Designing a nanobody against HypC

The target is the hydrogenase expression/formation protein HypC from Sulfolobaceae: MEYDPYDIAHVGKIIEIQGEEARVDFNGIIRNVKISLVNAKVGDYVLVHAGYAIKVLNAEEVEEDLKNKLKSLLSD

The starting binder is a nanobody of 116 residues: EVQLQASGGGLVQAGGSLRLSCAASRSISGVLLGGWYRQAPGKQRELVASILSNGVTIYPDSVKGRFAISRDNAENTVYLQMNSLKPEDTAVYYCNTIYDNGREFWGQGTQVTVSS

Structure prediction before any mutation:
């Protein structure tokens, strides 16, 4: 359950930046993401939509995303 | 709880235009992302337009230059202007919003049918 094709936005961790693109880790799935819309650095968590990072998440937002993912897994 | 009402669909000739509306029951000033999706019979739902809180818009190549998404915070409404419509644009169109707290809401679909 690492990717749901109907999810509109995904949280991932930036592991590498090159220019306006970044490699983002979505729970073990690494994808190229455009970061031209945000001011992000390696190690940041970002909300990604349609191949773009659209928000850099703070610690509270990251914690909430993890709780929601855990709730989904336990409900199944 | 936010309710979204999608409207403006209908039957239109190829080359024609339609404007879809997605009216929210609450303020959209906190909306991080507004989007329009479509689903044709037997196909997966696909993105057709999104608009971010900073005004940036995102379109797939299949509709770029023909569709325009916009938002009006005073009316609590997100719009999709569809121009130069083609039969392959025939689908049920759905709107959604994602608020800056991560909550996501979907509207019911509105049918768009483009005849040749």
């Amino acid at each position: 359950m690492e990717y749901d094709p109907y999810d509109i936005a995904h949280v991932g961790k930036i592991i590498e930046i090159q220019g306006e693109e970044a490699r983002v880790d979505f729970n073990g799935i690494i994808r190229n993401v455009k970061i031209s819309l945000v001011n992000a650095k390696v190690g940041d968590y970002v909300l990604v939509h349609a191949g773009y990072a659209i928000k850099v998440l703070n610690a509270e937002e990251v914690e909430e995303d993890l709780k929601n993912k855990l709730k989904s897994l336990l409900s199944d | 709880e936010v309710q979204l009402q999608a409207s403006g669909g209908g039957l239109v000739q190829a080359g024609g235009s339609l404007r879809l509306s997605c009216a929210a029951s609450r303020s959209i000033s906190g909306v991080l992302l507004g989007g329009w999706y479509r689903q044709a019979p037997g196909k997966q739902r696909e993105l057709v337009a999104s608009i971010l809180s900073n005004g940036v818009t995102i379109y797939p190549d299949s509709v770029k230059g023909r569709f325009a998404i916009s938002r009006d915070n005073a009316e609590n409404t997100v719009y999709l202007q569809m121009n130069s419509l083609k039969p392959e644009d025939t689908a049920v169109y759905y709107c959604n919003t994602i608020y800056d707290n991560g909550r996501e809401f979907w509207g019911q679909g509105t049918q768009v049918t483009v005849s040749s």

Residues are numbered sequentially along each chain, without an antibody numbering scheme. Every structure and binding outcome described here is computed, and none is measured.

The site spans a short helix near the target's N terminus and a neighboring set of strands. On the helix, target I8 meets binder Y37, I98, E104 and W106, while target Y6 meets binder Q44 and R45. On the strands, target H49 lies against binder L33, L47 and S50, and forms a hydrogen bond with S50. Binder L32 rests on target I54 and K55, and the backbone of binder D100 hydrogen bonds to K55. From CDR2, L52, V56 and I58 contact target I54, L37 and Y52, respectively. Each trial modifies the current lead, initially this design, and is judged against it.

1. The trial changes L to F at position 52, in CDR2. This binder is predicted to bind more weakly than the current lead. The leucine rests against target I54, whereas the phenylalanine variant cannot be placed reliably on the target. Both side chains are hydrophobic, so the rigid ring may simply be too large for the space. The change is dropped.

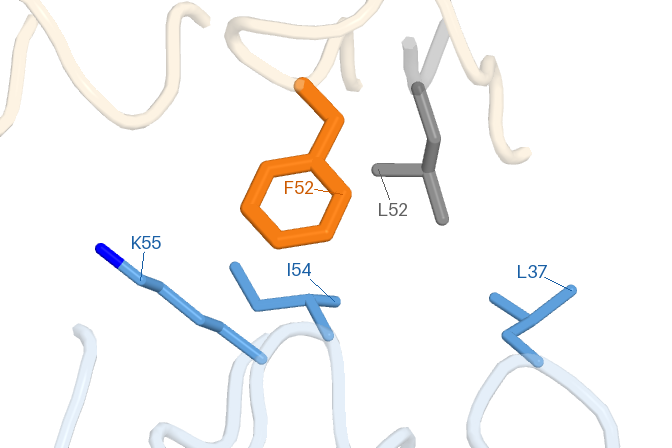
L to F at position 52 near target L37, I54 and K55, with the old side chain in gray, the new one in orange and target residues in blue. In every panel, a dashed line is a polar contact in that particular model; a bond that most other predictions lack is treated as absent in the text.

2. Given N to F at position 96, at the base of CDR3, binding is expected to improve. The asparagine only grazes target I8, while the phenylalanine lies against both I8 and H49. A larger, nonpolar side chain plausibly fills the space between the helix and the strand. The variant becomes the current lead.

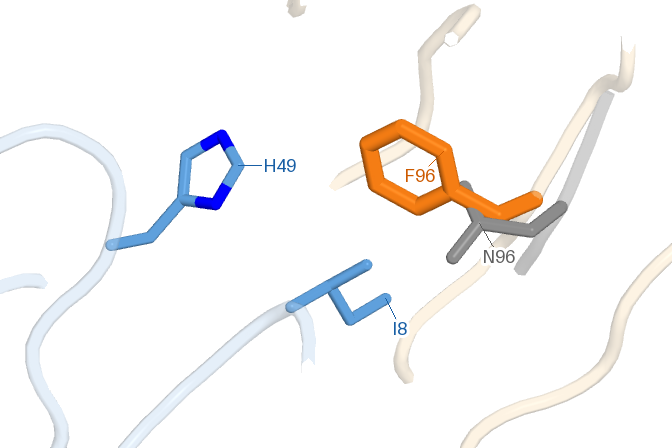
N to F at position 96, with target I8 and H49.

3. With L to H at position 32 in CDR1 and S to N at position 50 in CDR2, predicted binding deteriorates sharply. In the current lead, L32 covers target I54 and K55, and S50 hydrogen bonds to target H49. The variant has no dependable pose. Histidine adds polarity at a hydrophobic contact and asparagine lengthens a short hydrogen-bonding group, so either could be responsible. Neither is kept.

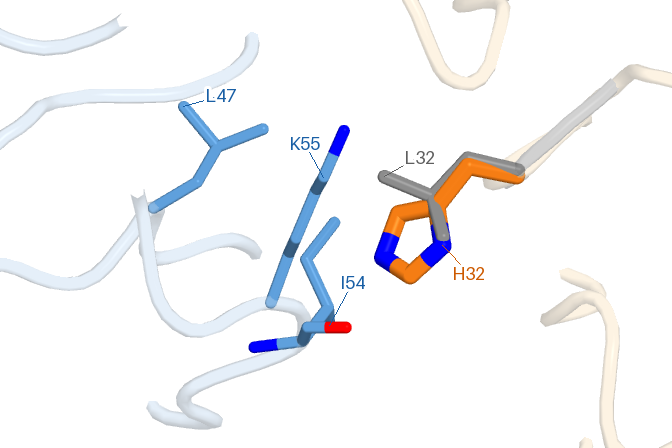
L to H at position 32 near target L47, I54 and K55, with the variant laid onto the earlier pose.

4. For modelled binding, F to E at position 96 is very harmful. The phenylalanine contacts target I8 and H49, but with glutamate no convincing complex emerges. Burying a carboxylate beside isoleucine would strip away its water with little compensation, a likely reason for the loss. F96 stays.

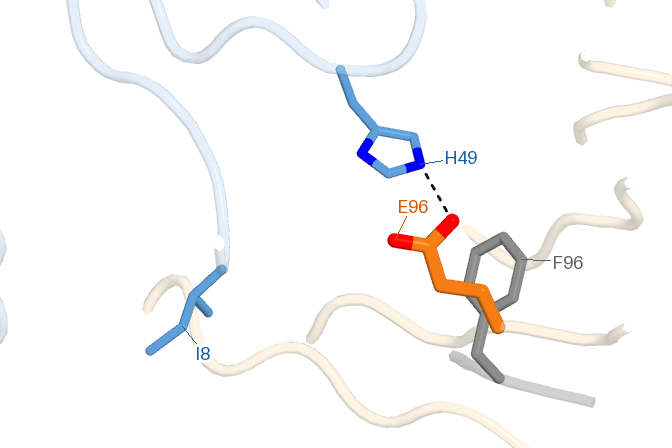
F to E at position 96, with target I8 and H49.

5. The trial combines L to F at position 33, S to T at position 50 and E to K at position 104. This binder is predicted to bind far more weakly than the current lead. Binder L33 and S50 originally meet target H49, and E104 meets target I8; the variant's placement is uncertain. Extra bulk may crowd H49, but the charge reversal at 104 cannot be separated from that effect. All three changes are discarded.

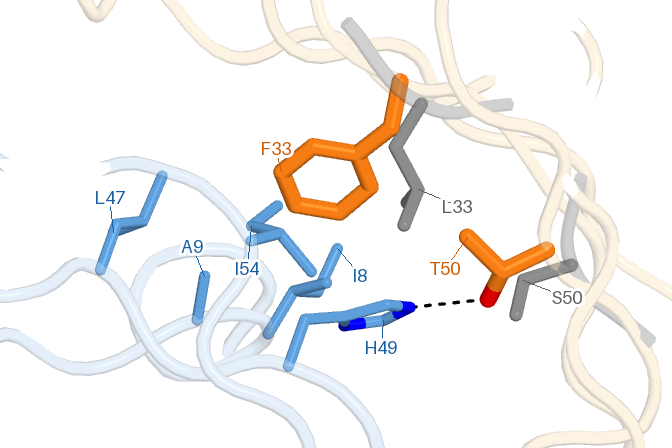
L to F at position 33 and S to T at position 50, with target I8, A9, L47, H49 and I54.

6. Given I to V at position 98, in CDR3, the model expects improved binding. Both side chains contact target I8, but binder E104 now forms hydrogen bonds to the backbone of target I8 and A9. The smaller valine may let the loop settle closer to the target. V98 is carried forward.

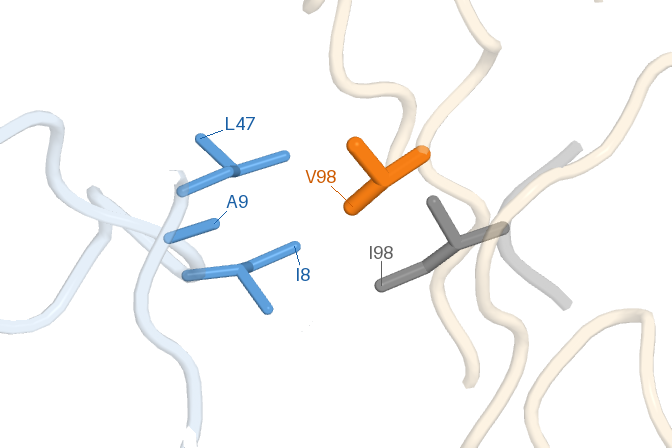
I to V at position 98, with target I8, A9 and L47.

7. With L to I at position 52, predicted binding holds about steady. Isoleucine keeps the contact with target I54, as suits an aliphatic residue of the same size. The hydrogen bonds from binder E104 to the target backbone disappear without an evident penalty, which cautions against crediting them for the previous gain. The current lead retains L52.

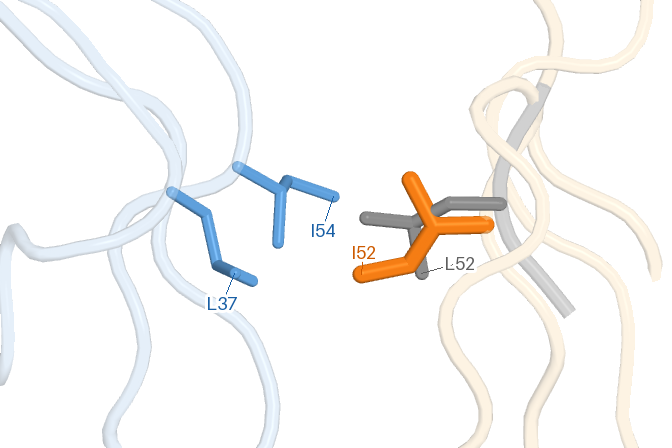
L to I at position 52, with target L37 and I54.

8. For predicted binding, G to L at position 102, in CDR3, is beneficial. The glycine brushes target D65 and N68, the leucine instead brushes target L47, and binder E104 loses its hydrogen bond to target A9. These contacts do not explain the gain, though replacing glycine may make the loop less flexible. L102 joins the current lead.

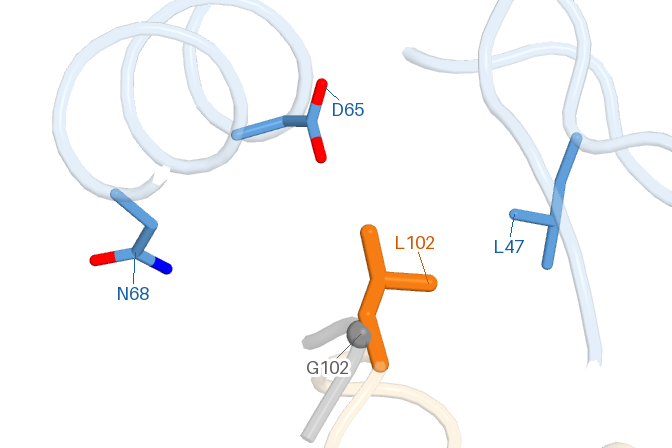
G to L at position 102, with target L47, D65 and N68.

9. The trial pairs L to I at position 32 with S to D at position 53, in CDR2. This binder is predicted to bind more strongly than the current lead. Residue 32 goes from resting on target I54 and K55 to lightly touching target L47 and K55, and residue 53 has no lasting contact in either form. In CDR3, D100 loses its backbone hydrogen bond to target K55, the backbone of N101 gains one to target N68, and L102 settles against target D65. The benefit may therefore be indirect, and neither change can claim it alone. Both are kept.

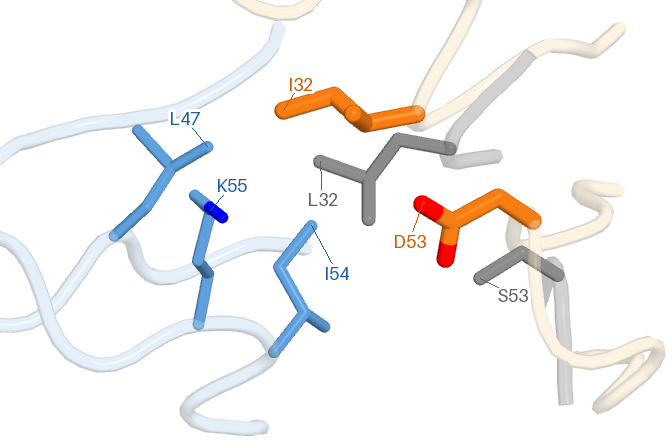
L to I at position 32 and S to D at position 53, with target L47, I54 and K55.

10. Given S to F at position 29, G to S at position 30 and E to R at position 104, binding is expected to improve. The two CDR1 positions make no consistent target contact before or after. Where binder E104 met target I8, R104 lies along P5, Y6 and I8, hydrogen bonds to the backbone of A9 and forms a salt bridge with D65. Arginine suits such a spot, having a long stem for packing and a charged tip for polar partners. The framework also engages: binder Q39 hydrogen bonds to target Y3, Y94 leans on the same residue, and R45 pairs with target D7. Meanwhile, binder L47 leaves target H49 and V98 leaves target I8. R104 is the most plausible contributor, but it is not tested alone. All three changes enter the current lead.

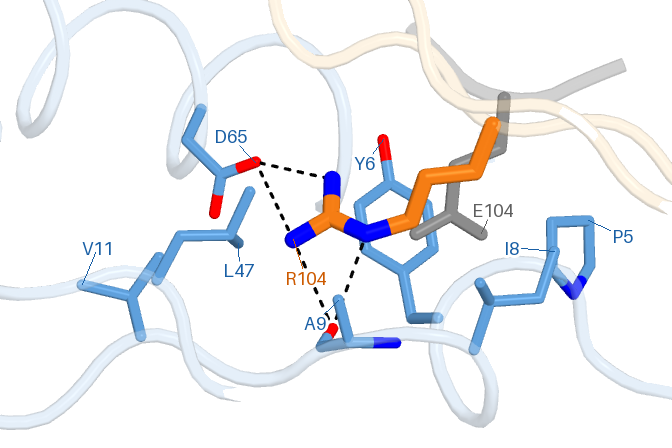
E to R at position 104, with target P5, Y6, I8, A9, V11, L47 and D65.

11. With L to E at position 52, predicted binding deteriorates greatly. Glutamate still lies against target I54, so the contact survives while its chemistry changes. A charged group is probably a poor partner for this nonpolar surface. Together with the phenylalanine and isoleucine results, this suggests a preference for a medium-sized aliphatic residue. L52 stays.

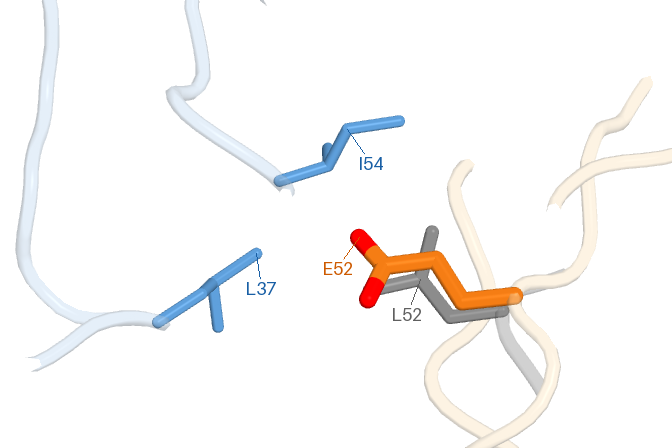
L to E at position 52, with target L37 and I54.

12. For modelled binding, F to I at position 96 is largely inconsequential. Isoleucine keeps the contact with target I8 but gives up H49, while binder L102 gains a contact with target K55. Considering asparagine and glutamate as well, hydrophobic cover for I8 appears to matter more than an aromatic ring. The current lead keeps F96.

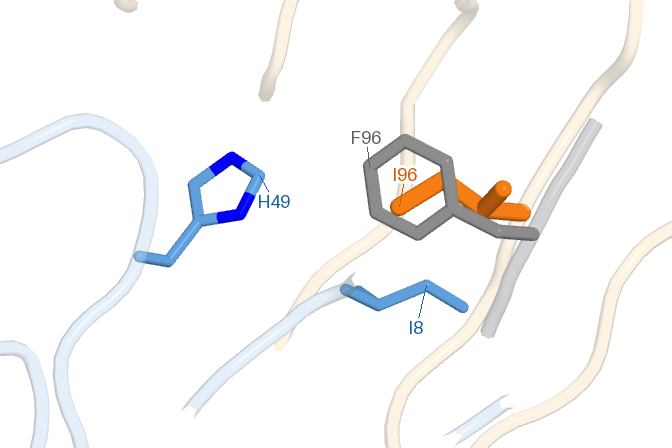
F to I at position 96, with target I8 and H49.

13. The trial makes L to E at position 52, L to N at position 102 and R to L at position 104. This binder is predicted to bind far more weakly than the current lead, and it docks in a different pose. Residue 52 moves from target I54 to H49 and A50, hydrogen bonding to H49. Residue 102 trades target L57, E61 and D65 for K34. Residue 104 leaves the N-terminal helix and the D65 salt bridge for target S36 and L37. E52 already causes a large predicted loss by itself, so the cost of the other changes is unknown. None is kept.

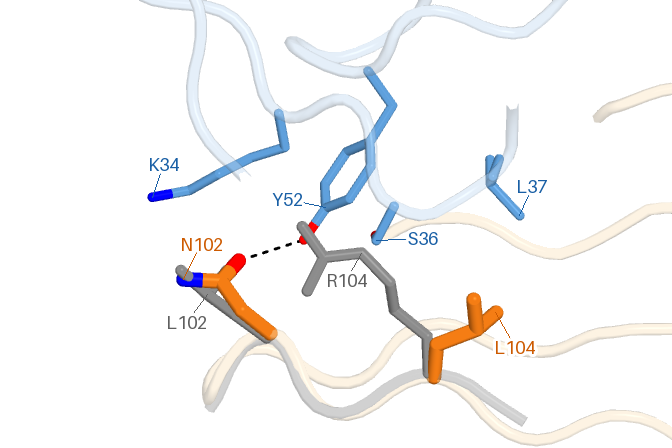
R to L at position 104 and L to N at position 102 near target K34, S36, L37 and Y52, with the old binder laid onto the new pose.

14. Given I to L at position 32, which restores the starting residue, expected binding is essentially unaltered. Leucine sits more firmly on target K55 than isoleucine does, and binder V98 regains target I8. Either isomer seems to serve, so the gain in trial 9 may owe more to D53, although the surrounding sequence has since changed. I32 remains.

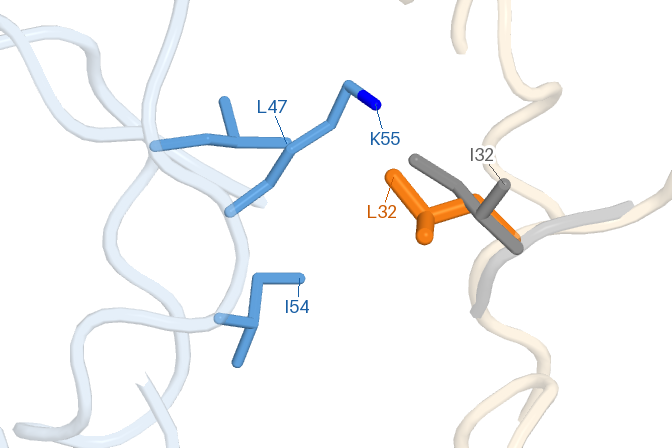
I to L at position 32, with target L47, I54 and K55.

15. With N to K at position 101, in CDR3, predicted binding deteriorates severely. The asparagine just reaches target N68 and the lysine just reaches target E64, with no salt bridge. Binder Q39 also loses its hydrogen bond to target Y3. Such modest differences hardly account for the size of the loss; asparagine may help shape the loop. N101 stays.

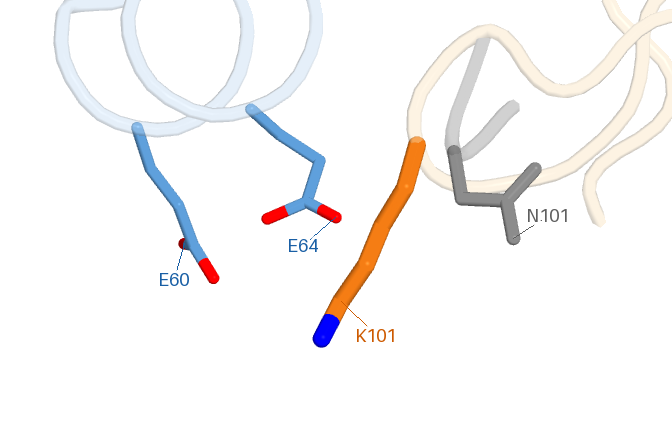
N to K at position 101, with target E60 and E64.

16. For predicted binding, D to E at position 100 together with L to I at position 102 is harmful. D100 has no persistent contact, whereas E100 grazes target K55 and E61. I102 keeps the leucine's contacts with target L57, E61 and D65 and adds target L47 and K55, while binder I58 gains target A50. The wider contact does not explain the loss. Repulsion between binder E100 and target E61, or loop strain from isoleucine, is possible. Both changes are dropped.

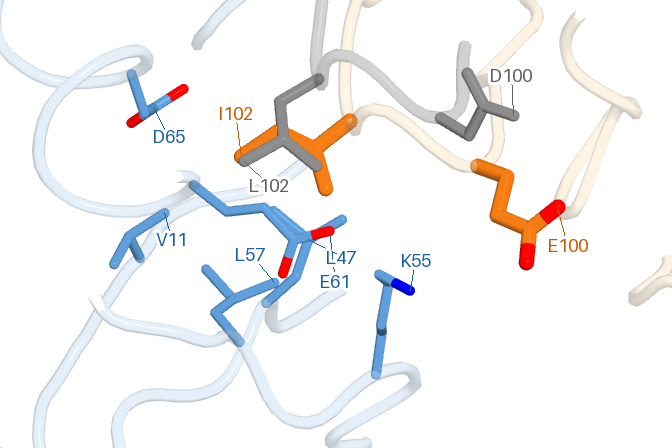
L to I at position 102 and D to E at position 100, with target V11, L47, K55, L57, E61 and D65.

The best design is the one from trial 10, which differs from the start by F29, S30, I32, D53, F96, V98, L102 and R104. It is predicted to bind far better than the starting nanobody, and its interface is modelled with confidence.

Its sequence is: EVQLQASGGGLVQAGGSLRLSCAASRSIFSVILGGWYRQAPGKQRELVASILDNGVTIYPDSVKGRFAISRDNAENTVYLQMNSLKPEDTAVYYCFTVYDNLRRFWGQGTQVTVSS

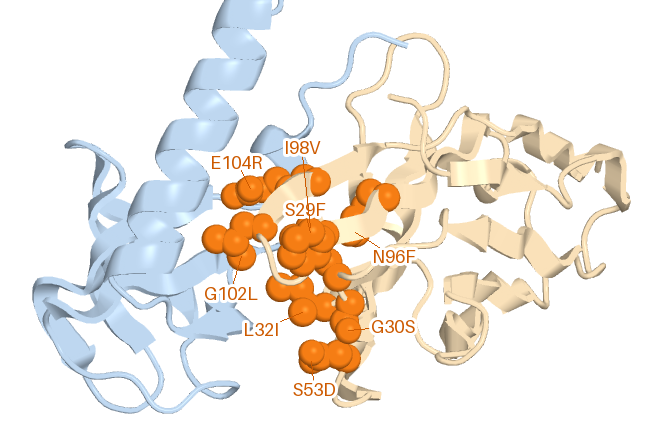
The final complex, with the target in pale blue, the binder in pale orange and side chains that differ from the start as orange spheres.

The predictions favor a binder that covers this target's hydrophobic patches with side chains of the right size. Position 96 calls for a hydrophobic residue, F or I, against target I8, and position 52 for L or I against target I54. Binder L33 and S50 hold target H49, while V56 and I58 cover target L37 and Y52. In CDR3, the favored arrangement has valine at 98, asparagine at 101, leucine at 102 against target L57, E61 and D65, and arginine at 104 linking the N-terminal helix to D65. Framework residues Q39, R45, Y94 and W106 enclose the target's N-terminal segment, including Y3 and D7.

The predictions argue against glutamate at 52 or 96, phenylalanine at 52 and lysine at 101. Enlarging the residues around target H49 also looks risky, though it is tested only alongside other changes. Additional contacts alone do not ensure better predicted binding; their chemistry and fit appear to count for more.